Scientist: How does an antibody grip a surface where acidic loops, whose carboxylates are costly to pull out of water, lie beside exposed hydrophobic side chains? That is the problem posed by this ubiquitin-like domain-containing protein from Microbotryomycetes.

The target is: MSEERQEVPEVKPQAEHVSLKIAGQGFPDLMIKVKKTTKLQKMMAAYCERAGKSLSEVRFMFDGVKLRGDQNVASLDIDDDEEEVMIEVASEAVGGSSL

The starting Fv is: VH: QVQLVQSGAEVKKPGASVKVSCKASGYTFTLHRINWMRQAPGQGLEWMGWIYPLDGETTYADKFQGRVTFTLDTSISTAYMELSRLRSDDTAVYYCARSLRGFTNGELKYWGQGTLVTVSS VL: DVVMTQSPLSLPVTLGQPASISCRSSQSLAYSSPITFLHWYLQKPGQSPQLLIYLVSKRRSGVPDRFSGSGSGTDFTLKISRVEAEDVGVYYCMQSLQGPYTFGQGTKLEIK

Colleague: Every structure and outcome here is a model prediction, and experiments might disagree. Numbering is sequential along each chain. HC and LC mark the binder's heavy and light chains; unmarked residues are the target's.

Scientist: What does the first step, HC Y52F/LC P34I, do?

Colleague: HC Tyr52 hydrogen-bonds to Asp63, while LC Pro34 grazes Lys21 and Asp29. The pair far outperforms the start in silico and becomes the reference. HC Phe52 only brushes Asp63, but LC Ile34 rests against Lys21 and Asp29, and the HC Gly102 backbone now bonds to Asp63. Better loop seating may outweigh the lost hydrogen bonds, though neither change is isolated.

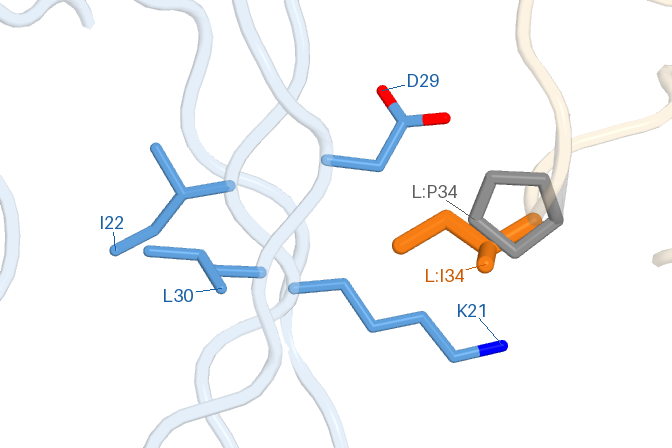
LC P34I by target Lys21 and Asp29, old binder overlaid on the new pose, with the old side chain gray, the new orange and target residues blue. Each close-up shows one of several predicted models, with close polar atoms joined by dashes; some don't hold up in repeat predictions, and the text doesn't count them.

Scientist: And HC R101Q/LC S32N?

Colleague: HC Arg101 salt-bridges Asp63, lies against Phe62 and Leu76, and bonds to the Leu76 backbone; LC Ser32 bonds to Asp29. This ranks far lower than the reference. The pose shifts, with HC Gln101 meeting Phe62, Ile78 and the Asp77 and Asp79 backbones, and LC Asn32 meeting Gln25. Neutral hydrogen bonds may replace the charge pair poorly.

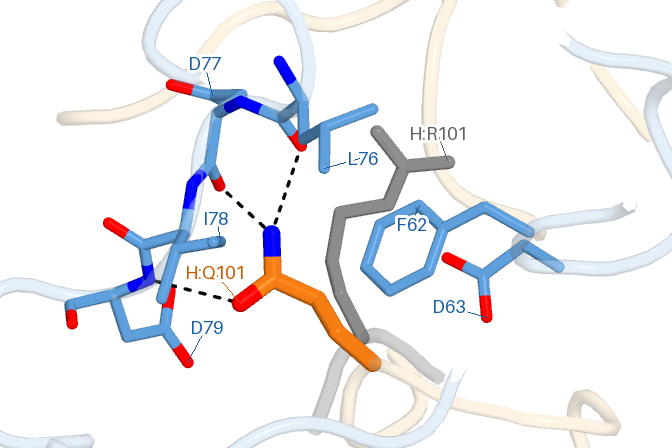
HC R101Q with target Phe62, Asp63 and Leu76 through Asp79.

Scientist: What about HC R33S/R101L?

Colleague: Both arginines pair with Asp63. The variant is far less likely to bind, by the model, and has no reliable placement. Removing both charges plausibly leaves that carboxylate uncompensated.

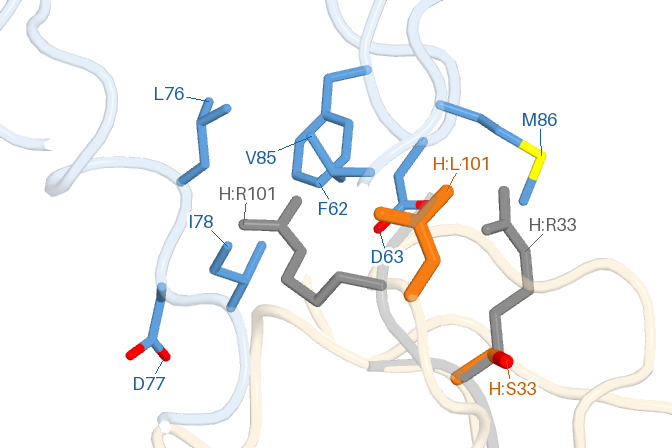
HC R33S/R101L overlaid on the reference pose, near target Phe62, Asp63 and Leu76.

Scientist: How does HC G102K/LC S33K fare?

Colleague: HC Gly102 bonds to Asp63 through its backbone, and LC Ser33 to Asp29 through backbone and side chain. It underperforms badly in silico. No trustworthy pose emerges, so crowding by lysine at the glycine's position is only a guess.

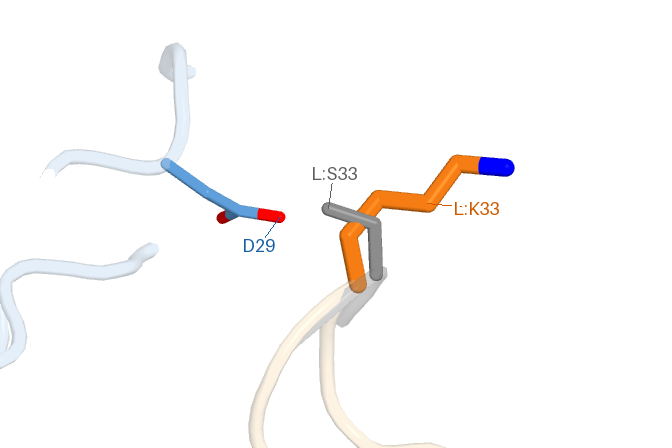
LC S33K overlaid on the reference pose, beside target Asp29.

Scientist: And HC R33K/G102P?

Colleague: Both original residues engage Asp63, by salt bridge and backbone hydrogen bond respectively. The pair ranks far lower, leaving the pose uncertain. Lysine keeps the charge, but proline has no amide hydrogen to donate and restricts the backbone, which could disrupt the loop.

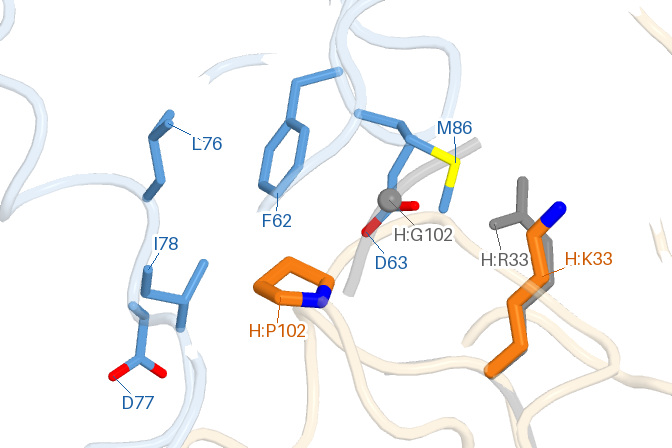
HC R33K/G102P overlaid on the reference pose, near target Phe62 and Asp63.

Scientist: What happens with HC F103R/LC F37L?

Colleague: HC Phe103 covers Met86, Ile87 and Glu88, while LC Phe37 skims Met86. The changes are predicted to destabilize the complex. HC Arg103 hardly reaches Asp63 or Glu88, and LC Leu37 makes no lasting contact. This strand seems to favor nonpolar cover over extra positive charge.

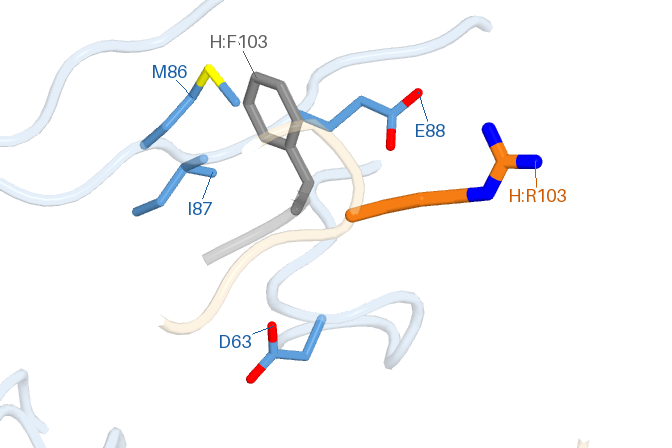
HC F103R with target Asp63, Met86, Ile87 and Glu88.

Scientist: What of HC G102A/LC I34V?

Colleague: HC Gly102 bonds to Asp63, and LC Ile34 leans on Lys21 and Asp29. By the model, binding is far less likely, with no dependable pose. Perhaps the loop needs glycine's size or backbone angles, although shortening the isoleucine may contribute.

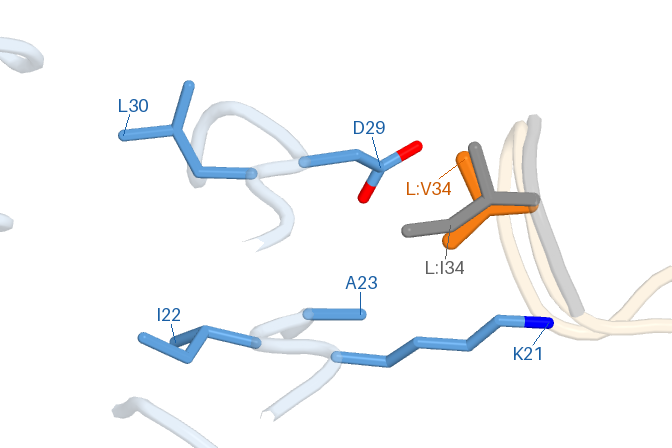
LC I34V overlaid on the reference pose, near target Lys21, Ala23 and Asp29.

Scientist: And LC S33E/S61D?

Colleague: LC Ser33 bonds to Asp29, and LC Ser61 touches Asp81. The ranking is about the same, so the reference stays. LC Glu33 keeps the backbone bond and LC Asp61 the packing, though each now sits near a like charge. Water may screen that repulsion.

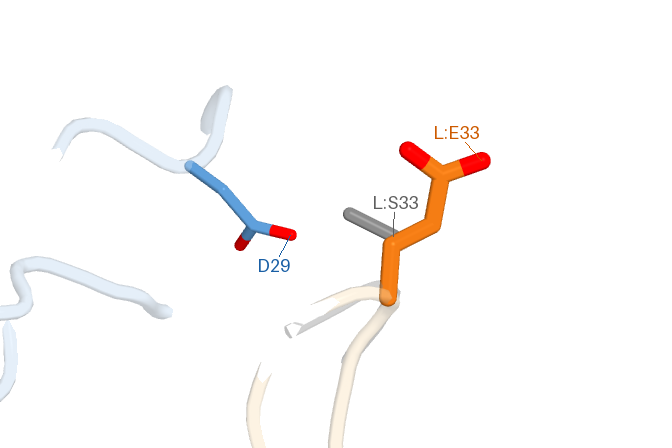
LC S33E beside target Asp29.

Scientist: How about LC Y31L/F37V?

Colleague: LC Tyr31 sits against Ala23, and LC Phe37 grazes Met86. This step underperforms in silico. Neither replacement holds a contact, and LC Ser32 and LC Ser33 lose bonds to Asp29, although the heavy chain regains bonds to Asp77. The aromatic rings may help position the light-chain loop.

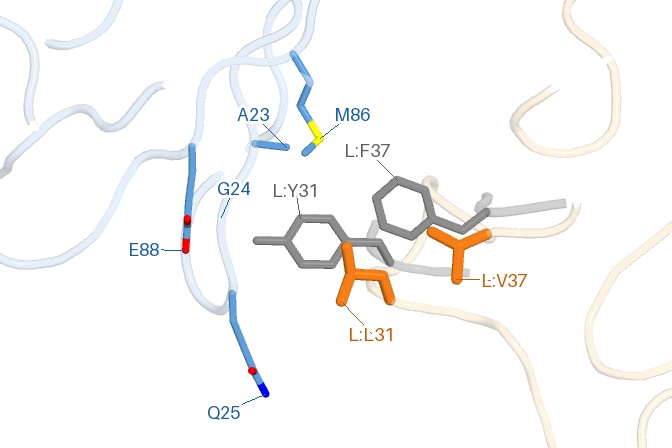
LC Y31L/F37V with target Ala23, Gln25, Met86 and Glu88.

Scientist: What does HC F103M/E107V do?

Colleague: HC Phe103 lies across Met86, Ile87 and Glu88, while HC Glu107 brushes Met86. The pair ranks higher and becomes the reference. HC Met103 contacts Met86 and Glu88, and HC Val107 has no steady contact. HC Asn105 gains a bond to Asp63 as HC Arg33 loses its salt bridge. Flexible nonpolar packing could help, as could shedding negative charge near an acidic target.

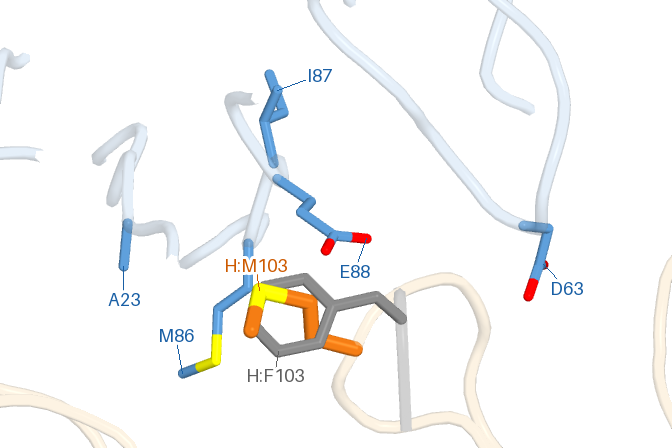
HC F103M with target Met86, Ile87 and Glu88.

Scientist: And HC R101H/LC Y31F?

Colleague: HC Arg101 engages Phe62, Asp63 and the Leu76 backbone; LC Tyr31 spans Ala23, Gly24 and Gln25. The variant is predicted to destabilize the complex greatly. HC His101 retains only Phe62, while LC Phe31 keeps Gly24 and Gln25. Histidine, shorter and mostly neutral, probably cannot satisfy Asp63.

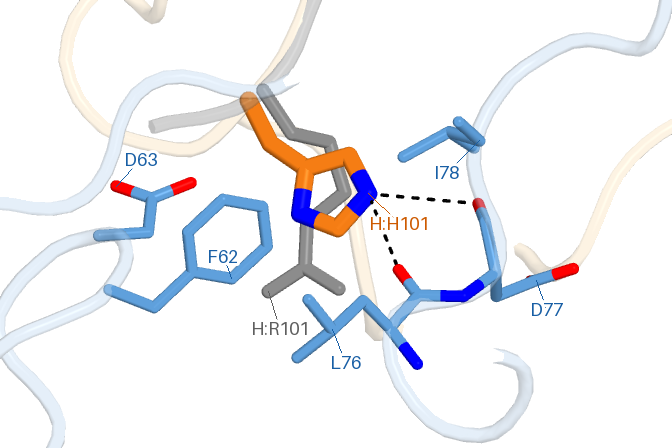
HC R101H with target Phe62, Asp63 and Leu76.

Scientist: What comes of HC L31W/R101I?

Colleague: HC Leu31 rests on Asp77, and HC Arg101 holds Phe62, Asp63 and Leu76. The result ranks lower. In a shifted pose, HC Trp31 just reaches Asp63, and HC Ile101 contacts Phe62, Asp77 and Ile78. The new packing apparently fails to repay the lost salt bridge.

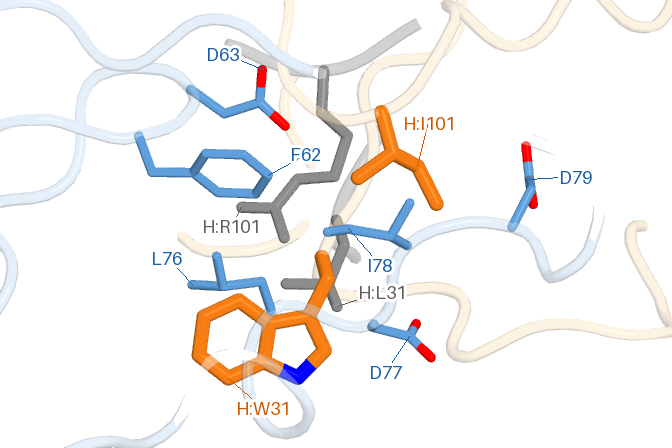
HC L31W/R101I with target Phe62, Asp63, Asp77 and Ile78.

Scientist: And HC N105S/LC S32V?

Colleague: HC Asn105 bonds to Asp63, while LC Ser32 now only skims Ala23 and Asp29. The model makes this variant less likely to bind. HC Ser105 loses the bond, though HC Arg33 regains its bridge. LC Val32 touches Gln25, and LC Tyr31 comes off Ala23 through Gln25. Serine may be too short, or valine may displace the tyrosine.

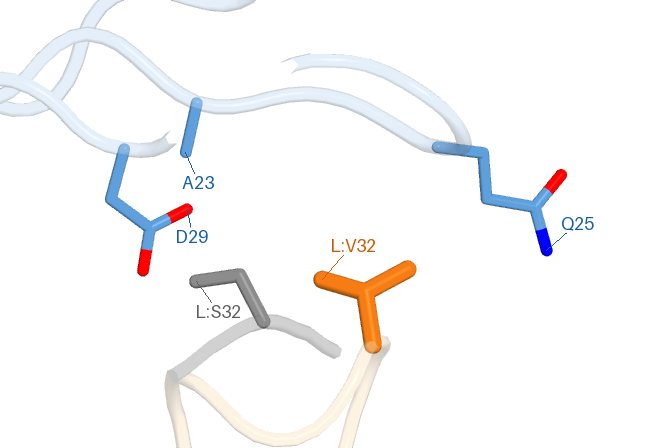
LC S32V with target Ala23, Gln25 and Asp29.

Scientist: How does HC R101K/LC A30V compare?

Colleague: HC Arg101 meets Phe62, Asp63 and the Leu76 backbone; LC Ala30 has no regular target partner. This outperforms the reference in silico and replaces it. HC Lys101 keeps the salt bridge and nestles against Phe62, Asp63 and Ile78, while HC Met103 gains a backbone-to-backbone bond with Met86. Lysine may deliver the charge with a better fit, though LC Val30, also without steady contact, could act indirectly.

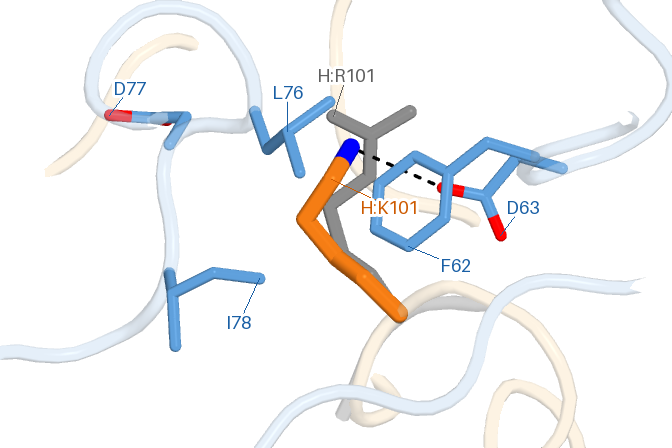
HC R101K with target Phe62, Asp63, Leu76 and Ile78.

Scientist: What about LC S32K/L55I?

Colleague: LC Ser32 lightly touches Ala23 and Asp29, and LC Leu55 presses on Met86. The two designs rank about level, and the reference stays. The pose moves, and LC Lys32 contacts Gln25 and salt-bridges Glu88. However, LC Ile55 leaves Met86, and the backbone bond to Met86 and contacts with Asp29 disappear. Gains and losses seem to cancel.

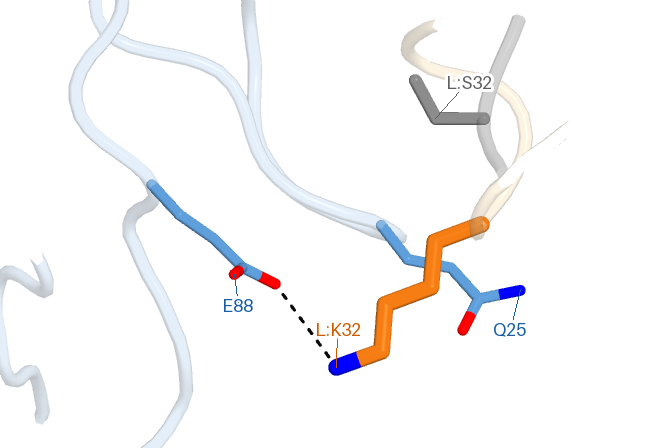
LC S32K near target Gln25 and Glu88, old binder overlaid on the new pose.

Scientist: And HC K109Y/LC K58S?

Colleague: HC Lys109 salt-bridges Asp79, Asp81 and Glu82; LC Lys58 pairs with Glu84, close to Lys21. The variant ranks far lower and cannot be placed with confidence. Stripping positive charge from this acidic stretch is the likely cause, with each lysine's share unknown.

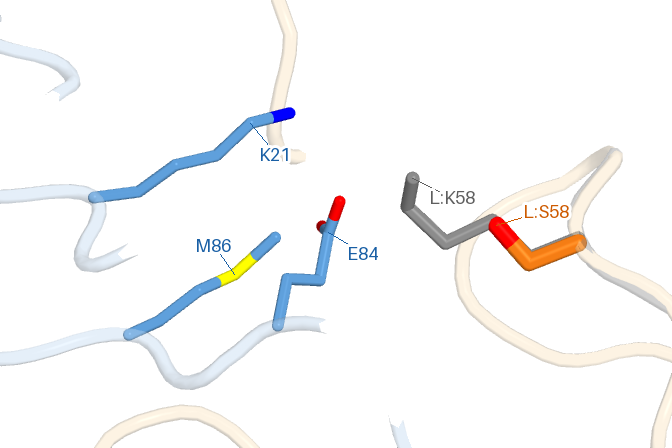
LC K58S overlaid on the reference pose, near target Lys21, Glu84 and Met86.

Scientist: Which design ranks highest overall?

Colleague: The one carrying HC Y52F/R101K/F103M/E107V and LC A30V/P34I. It far outperforms the start in silico, with a confidently predicted interface.

Its sequence is: VH: QVQLVQSGAEVKKPGASVKVSCKASGYTFTLHRINWMRQAPGQGLEWMGWIFPLDGETTYADKFQGRVTFTLDTSISTAYMELSRLRSDDTAVYYCARSLKGMTNGVLKYWGQGTLVTVSS VL: DVVMTQSPLSLPVTLGQPASISCRSSQSLVYSSIITFLHWYLQKPGQSPQLLIYLVSKRRSGVPDRFSGSGSGTDFTLKISRVEAEDVGVYYCMQSLQGPYTFGQGTKLEIK

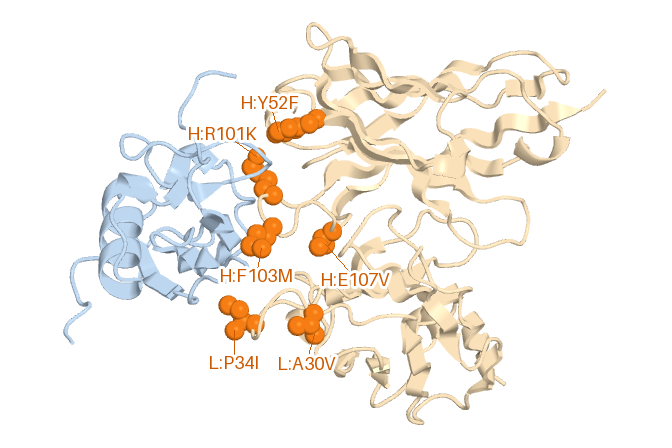
The final complex, target pale blue and binder pale orange, with side chains that differ from the start as orange spheres.

Scientist: So what does this target want from a binder?

Colleague: The predictions favor well-placed positive charges: HC Lys101 at Asp63, HC Arg98 at Asp79, HC Lys109 among Asp79, Asp81 and Glu82, and LC Lys58 at Glu84. Asp63 also takes hydrogen bonds from HC Gly102 and HC Asn105. Around Met86 they favor nonpolar side chains, namely HC Met103, LC Ile35 and LC Leu55, with aromatic LC Tyr31 over Gly24 and Gln25, and LC Ile34 against Asp29.

Because the changes come in pairs, single-position lessons remain inferences. Still, the predictions argue against a neutral residue at HC 101, replacing HC Gly102, putting arginine at HC 103, trading the LC 31 and 37 rings for smaller side chains, or removing the lysines that face Asp79 through Glu84.